# A helical minibinder against toxin YoeB

Target, the bacterial toxin YoeB: MQISFTPEAWEDYLYWQKFDKKMLRRINELIKDAMHEPFSGKGKPEPLKFELQGYWSRRLDQEHRLVYKVLDDSLMIIAARFHYNRLNSKN

Starting binder, 88 residues: HPLTPDDIEQKKDARYMKQKLKLMHRQARARKAELERMIATGDGQGLSEETLRAMLRKTRRDLAQVREMMREYRRNHRRTKREEAAAQ

Folding the sequences together gives this model.
């Protein structure tokens, strides 16, 4: 199974690489786990609902989520920082 | 089935993702246009045409992926609205 990051998810990953190595190790742990068992395992994986049906979420901590989608032979990382609380009003 | 507090939070997450998709789409379009311009004018700013064309191919794939995600979002939105209307 291959892994890909959207551009924004890659920026999230680089943020943690600069500012919090513990969080980066947690992200790596959950990605590895999801590549082996996409729908169960560490971080309380749960399917998202409504407009986000088809995406999955795992908890990085109380504030942050790993959001991903399983494609035929790849895991696509959509976000690795924040969920709704960091929406910038002008972006 | 009425919306739970968790359902309300998930709808907020969906609105956030919608804004992220719009931003990703805008950024990918802008990058595509810039790369096309650089190739057309020969102004690669130190990058070879081969490198610029590889970057353009990747940008085109990214744009197609974002557009598919946006279509999926819209399909899910229509389905969700139909289900909410039927429950009333």
């Amino acid at each position: 199974m291959q892994i890909s990051f959207t551009p924004e998810a890659w920026e999230d990953y680089l943020y943690w690489q600069k500012f919090d190595k513990k969080m980066l190790r947690r992200i790596n742990e959950l990605i590895k786990d999801a590549m082996h068992e996409p729908f169960s395992g560490k971080g309380k994986p749960e399917p998202l609902k409504f407009e986000l049906q088809g995406y999955w979420s795992r908890r990085l901590d109380q504030e942050h989520r790993l959001v991903y989608k399983v494609l035929d032979d790849s895991l696509m990382i959509i976000a690795a920082r924040f969920h709704y609380n960091r929406l910038n009003s002008k972006n | 089935h009425p919306l739970t507090p968790d359902d309300i939070e998930q709808k907020k997450d969906a609105r956030y993702m919608k804004q992220k998709l719009k931003l990703m789409h805008r950024q990918a379009r802008a990058r595509k246009a810039e790369l096309e311009r650089m190739i057309a004018t020969g102004d690669g700013q130190g990058l070879s045409e081969e490198t610029l064309r590889a970057m353009l191919r990747k940008t085109r794939r990214d744009l197609a992926q974002v557009r598919e995600m946006m279509r999926e979002y819209r399909r899910n939105h229509r389905r969700t609205k139909r289900e909410e209307a039927a429950a009333q």

The site on YoeB includes a loop from Glu46 to Gln53, strand residues such as Arg65 and Ile78, a helix carrying Glu8 and Glu11, and the C-terminal stretch from Arg81 onward. The binder meets it with two helices.

Every structure and binding outcome here comes from computation rather than measurement. Each trial is compared with the reference, the best design so far, initially the starting binder.

## The target's Phe50 loop and its surroundings

Trial 1. Does Q10Y+N76Y gain or lose affinity? Binder Gln10 touches target Leu48, Lys49 and Phe50 and hydrogen-bonds to the Lys49 backbone. Binder Asn76 hydrogen-bonds to the backbone of target Glu51 and Gln53.

Prediction: It loses much affinity, and no reliable complex emerges. Replacing backbone-binding amides with large rings may disrupt the fit, though either mutation could be responsible.

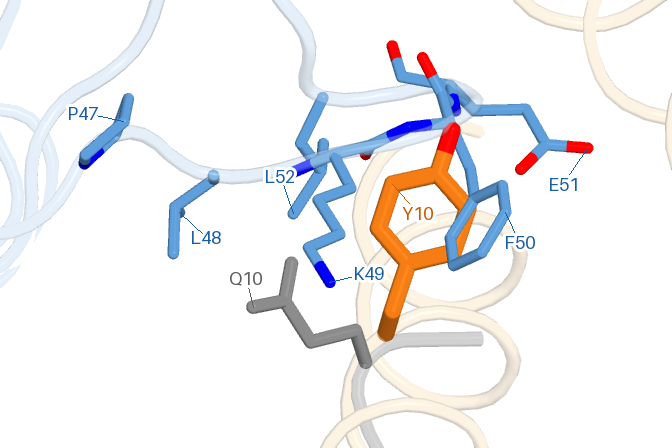
Q10Y overlaid on the earlier pose beside target Pro47 to Leu52, with the old side chain gray, the new one orange and target residues blue. Each close-up shows one of several predicted models, with close polar atoms joined by dashes; the text counts only contacts that most of the models share.

Trial 2. Is E72V+N76Y worth synthesizing for tighter binding? Binder Glu72 forms a salt bridge with target Lys69, while binder Asn76 holds the loop backbone.

Prediction: No, it probably binds far worse. Its placement is uncertain. Valine cannot form the salt bridge, but its effect is not separated from the tyrosine's.

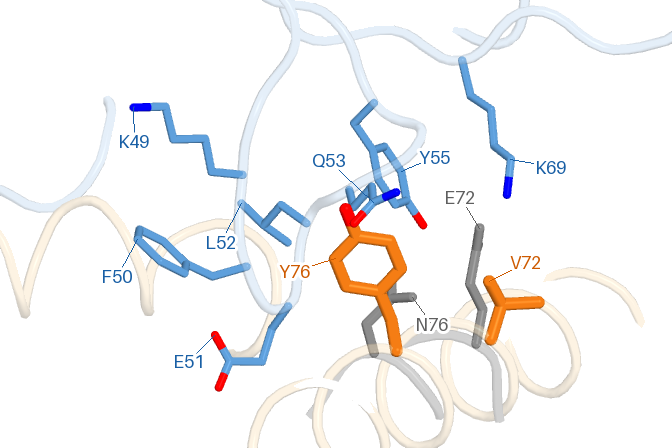
E72V+N76Y overlaid on the earlier pose, near target Glu51, Gln53 and Lys69.

Trial 3. How does N76F+T80S compare with the reference in affinity? Binder Thr80, a turn beyond Asn76 and its backbone bonds, rests against target Phe50.

Prediction: Affinity falls sharply, with no dependable binding mode. Phenylalanine lacks the amide and serine lacks threonine's methyl group, so both could loosen the hold on the loop.

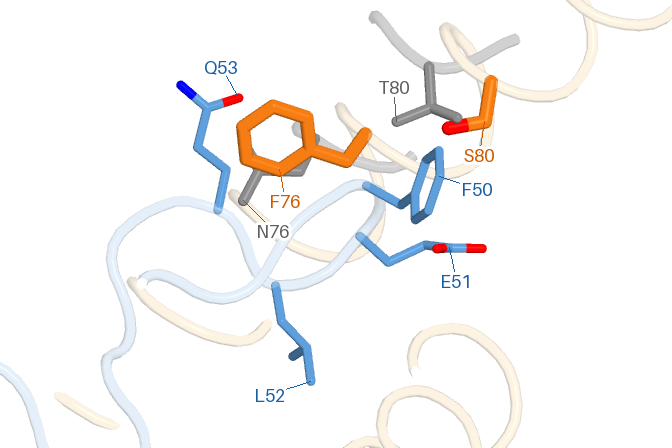
N76F+T80S beside target Phe50 to Gln53.

Trial 4. Is K11Y an upgrade for binding? Binder Lys11 lies against target Phe50.

Prediction: No, it is a downgrade. Tyr11 finds no steady partner, and binder Asp6 loses its salt bridge to target Lys49, although hydrogen bonds appear elsewhere. A rigid ring may fit here less well than flexible lysine.

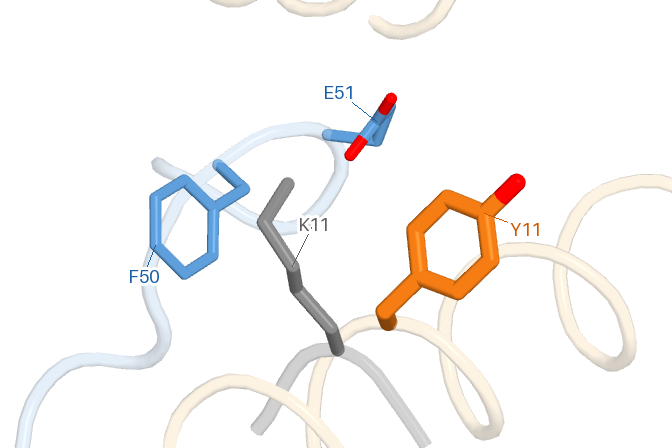
K11Y beside target Phe50 and Glu51.

Trial 5. Should K11Y+A14Y count as a gain-of-binding variant? Binder Lys11 touches target Phe50, and binder Ala14 touches target Glu51 and Leu52.

Prediction: No, it loses binding heavily and cannot be placed reliably. It fares worse than K11Y alone, suggesting that tyrosine at position 14 crowds the loop.

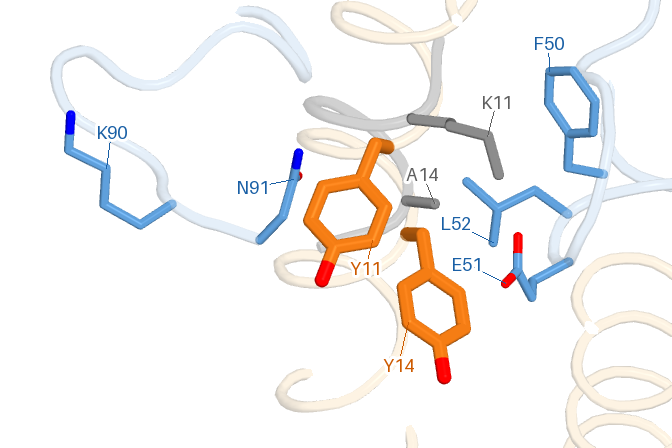
K11Y+A14Y with target Phe50, Glu51, Leu52, Lys90 and Asn91.

Trial 6. Does K11Y+D62N gain or lose affinity? Binder Lys11 meets target Phe50, whereas binder Asp62 only grazes target Pro7.

Prediction: It loses affinity. Asn62 has no lasting contact. Tyr11 does reach target Phe50 this time, so touching that ring seems insufficient to replace lysine.

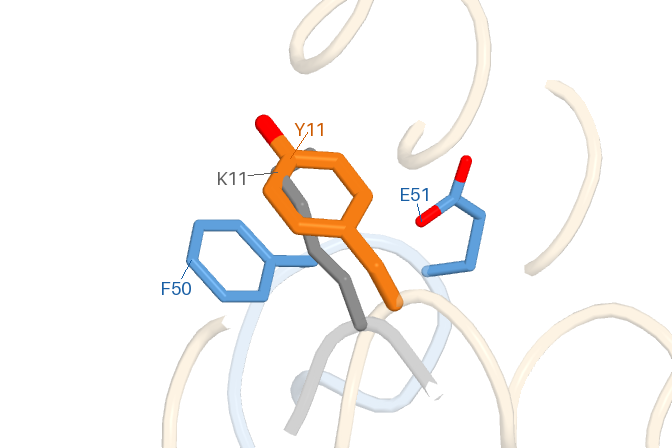
K11Y near target Phe50 and Glu51.

## Target Thr6, Tyr55 and the Phe50 loop

Trial 7. Is L3K+M24F worth making for tighter binding? Binder Leu3 has no steady target contact, and binder Met24 touches target Thr6.

Prediction: Probably not; binding looks unchanged, and the reference stays. Phe24 covers target Thr6 and Pro7, and binder Lys11 gains a salt bridge to target Glu51. These added contacts bring no evident benefit.

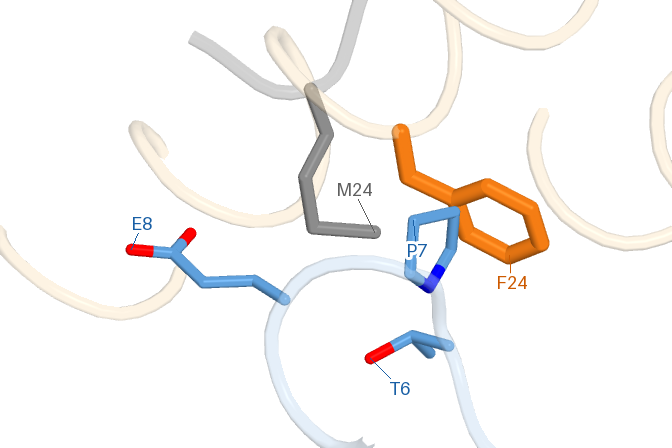
M24F beside target Thr6, Pro7 and Glu8.

Trial 8. How does K11V+M69F change affinity relative to the reference? Binder Lys11 and Met69 lean on target Phe50 and Tyr55, respectively.

Prediction: Affinity drops greatly, leaving no convincing complex. Valine is short and poorly suited to helices, and phenylalanine is less adaptable than methionine; either might contribute.

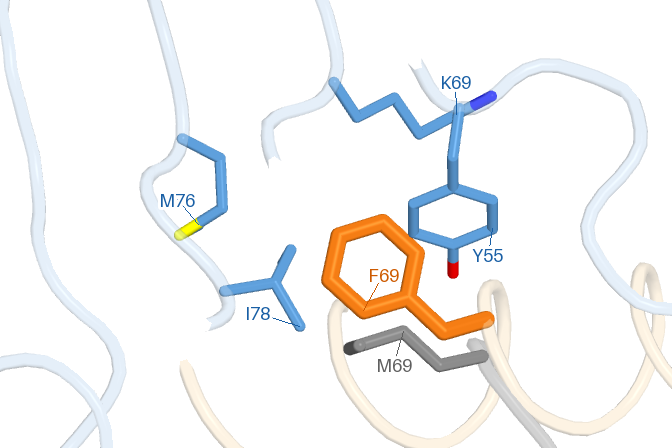
M69F among target Tyr55, Lys69, Met76 and Ile78.

Trial 9. Is K11R an upgrade? It keeps the positive charge where binder Lys11 meets target Phe50.

Prediction: No, it is a downgrade for binding. Arg11 still touches Phe50, so the contacts do not explain the loss. Charge alone appears insufficient here.

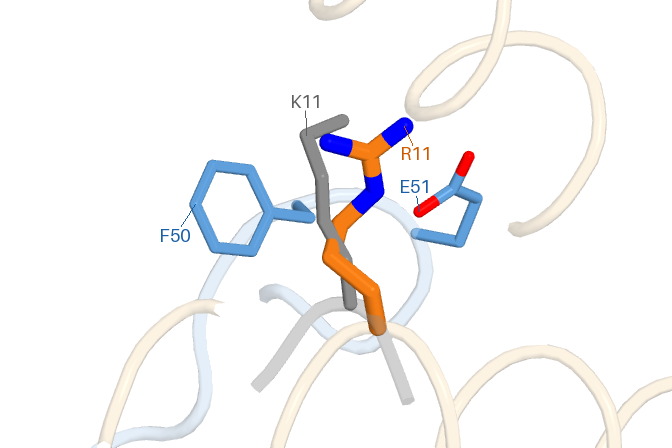
K11R beside target Phe50 and Glu51.

Trial 10. Is N76Y alone a gain-of-binding mutation? Binder Asn76 bonds to the backbone of target Glu51 and Gln53.

Prediction: No, binding suffers badly, and the pose is uncertain. This mutation could account for trials 1 and 2 by itself, probably through lost hydrogen bonds or excess bulk.

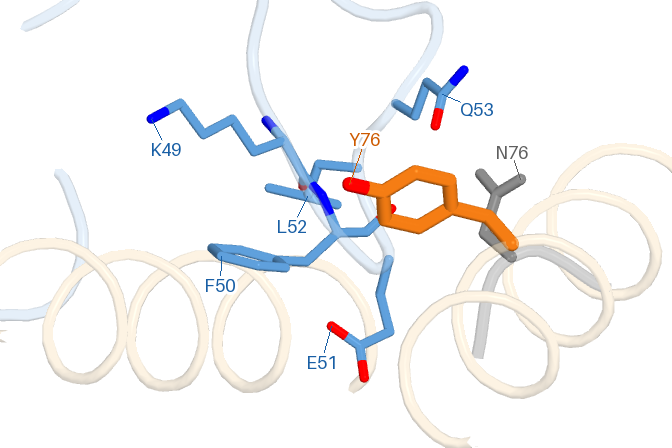
N76Y overlaid on the earlier pose, beside target Lys49 to Gln53.

Trial 11. Does L3Y+N76S gain or lose affinity? Binder Leu3 lacks a steady partner, and the backbone-bonding Asn76 becomes smaller while staying polar.

Prediction: It loses much affinity, with no trustworthy pose. L3Y may contribute, but losses with both small and large replacements suggest that position 76 needs asparagine's particular reach and hydrogen bonding.

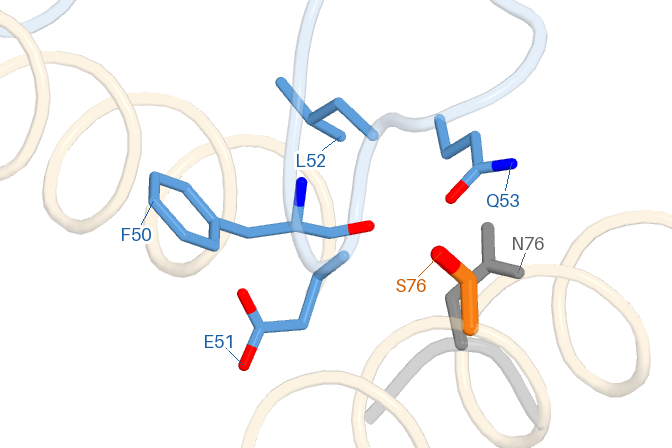
N76S overlaid on the earlier pose, beside target Phe50 to Gln53.

## The target surface along binder helix 1

Trial 12. Is A14I+R29K worth synthesizing for tighter binding? Binder Ala14 touches target Glu51 and Leu52; binder Arg29 has no steady target contact.

Prediction: Yes, likely worth it, and it becomes the reference. Ile14 keeps alanine's contacts and adds target Phe50, while binder Glu9 and Asp13 gain salt bridges to target Arg65. Lys29 remains unengaged, so fuller packing by isoleucine is a plausible cause, though it is not tested alone.

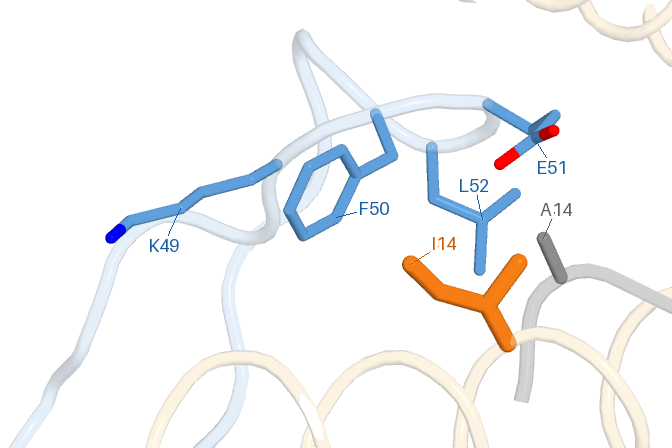
A14I beside target Lys49 to Leu52.

Trial 13. How does D13L+K20L compare with this reference? Binder Asp13 forms a salt bridge with target Arg65, touches Phe82 and hydrogen-bonds to Tyr84. Binder Lys20 touches target Glu8 and Ala79 and pairs with Asp12.

Prediction: It gains affinity, and both mutations carry forward. Leu13 nestles against target Leu48, Arg65 and Phe82, and Leu20 against target Glu8 and Leu87. For the pair, nonpolar packing seems to outweigh the lost salt bridges, perhaps because burying charges means stripping away their water.

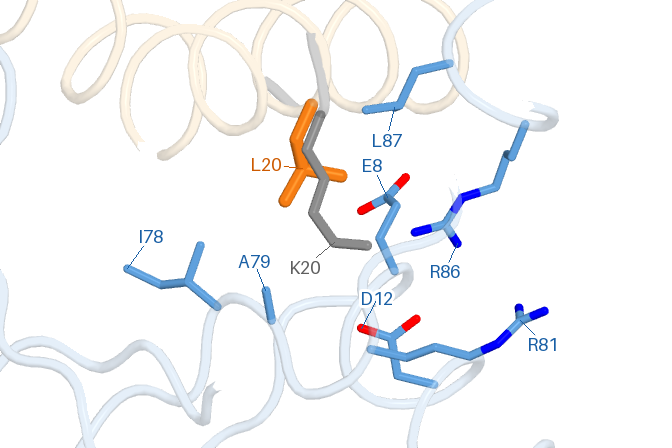
K20L among target Glu8, Asp12, Ala79 and Leu87.

Trial 14. Is D7Y+I14W an upgrade? Binder Asp7 pairs with target Lys49 and touches Phe50; binder Ile14 spans target Phe50 to Leu52.

Prediction: No, it is a downgrade for binding. Tyr7 has no steady contact, Trp14 retains only target Leu52, and binder Gln10 loses its bond to the target Lys49 backbone. The missing charge or an oversized ring could be responsible.

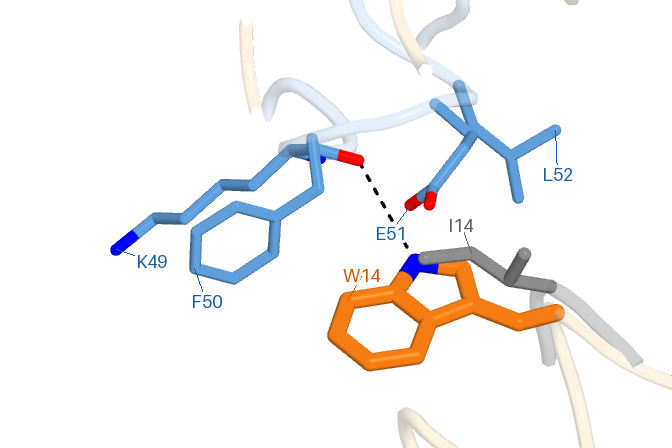
I14W beside target Lys49 to Leu52.

## The target's Glu8 helix and C-terminal stretch

Trial 15. Should Q27R count as a gain-of-binding mutation? Binder Gln27 only brushes target Glu8.

Prediction: Yes, it gains binding and joins the reference. Arg27 forms salt bridges with target Glu8 and Glu11, touches Arg86 and Asn91, and bonds to the Asn91 backbone. Binder Tyr16 also gains a hydrogen bond to target Arg86. Reaching the acidic patch apparently outweighs the nearby positive charge of Arg86.

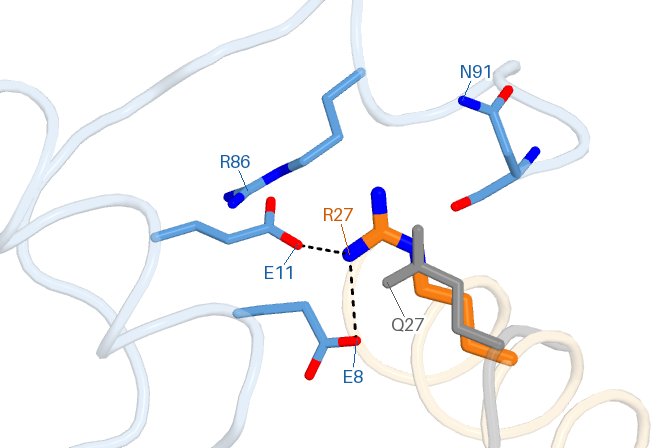
Q27R among target Glu8, Glu11, Arg86 and Asn91.

Trial 16. Does Y16F+Y73H gain or lose affinity? Binder Tyr16 lies against target Phe82, Tyr84 and Leu87, hydrogen-bonding to Arg86 and the backbone of Arg81 and His83. Binder Tyr73 touches target Glu51 and Leu52.

Prediction: It loses a great deal. Phe16 keeps target Phe82 and Leu87 but no hydrogen bonds, and His73 keeps only target Glu51. Binder Arg26 and Arg27 also lose bonds to the target's tail. The Tyr16 hydroxyl may organize this region, although Y73H could share the blame.

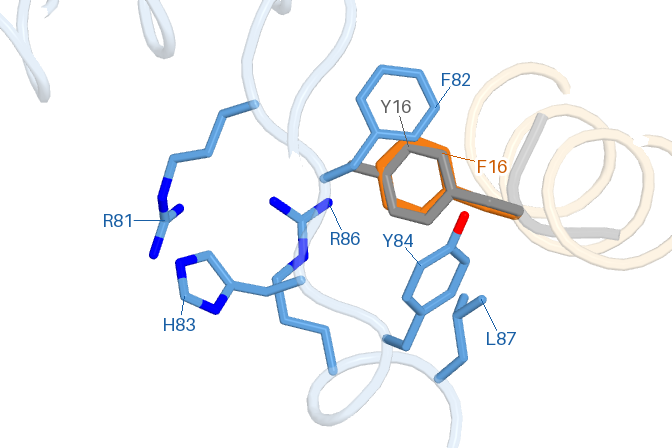
Y16F among target Arg81 to Tyr84, Arg86 and Leu87.

Trial 17. Is D6P+L20V worth making for tighter binding? Binder Asp6 pairs with target Lys49 near the like-charged Glu46; binder Leu20 touches target Glu8 and Leu87.

Prediction: No, it probably binds worse, so the reference stands. Pro6 has no steady partner, and Val20 merely grazes target Ile78. The lost salt bridge, proline's backbone constraint or valine's shorter reach may explain it.

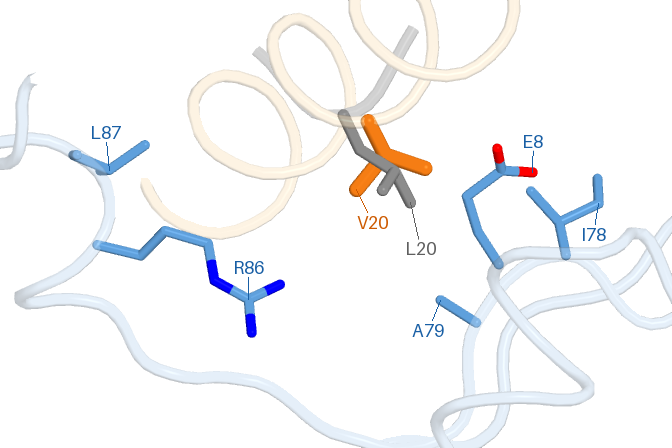
L20V with target Glu8, Ile78, Ala79, Arg86 and Leu87.

## The whole interface

The best design carries D13L+A14I+K20L+Q27R+R29K and is predicted to bind far better than the start.

Final binder: HPLTPDDIEQKKLIRYMKQLLKLMHRRAKARKAELERMIATGDGQGLSEETLRAMLRKTRRDLAQVREMMREYRRNHRRTKREEAAAQ

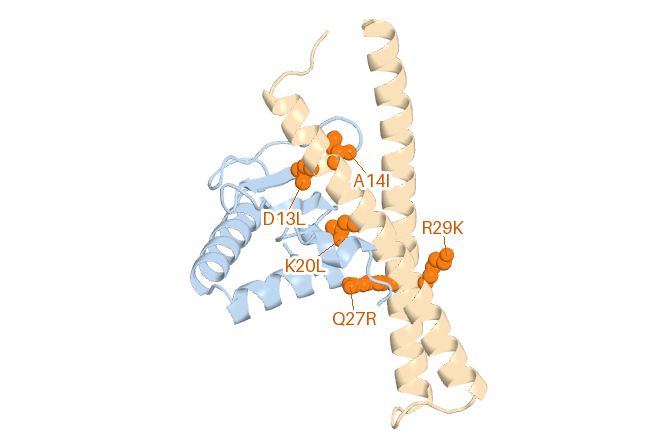
The final complex, with the target pale blue, the binder pale orange and side chains that differ from the start as orange spheres.

What does YoeB want from a binder? At the target's Phe50 loop, the predictions favor asparagine at binder position 76 for backbone hydrogen bonds, and lysine over tyrosine or arginine at 11. Binder Gln10 also holds this backbone, while Asp6, Asp7 and Glu72 pair with target lysines, although none is tested alone.

Along binder helix 1, they favor medium-sized aliphatic side chains (Leu13, Ile14 and Leu20) and a hydrogen-bonding tyrosine at 16, all on evidence from paired mutations. Arginine at 27, facing target Glu8 and Glu11, is favored in its own right.

The predictions argue most clearly against replacing binder Asn76. More tentatively, they discourage large rings at binder positions 14 and 69, valine at 20, and removing the acids that face target Lys49.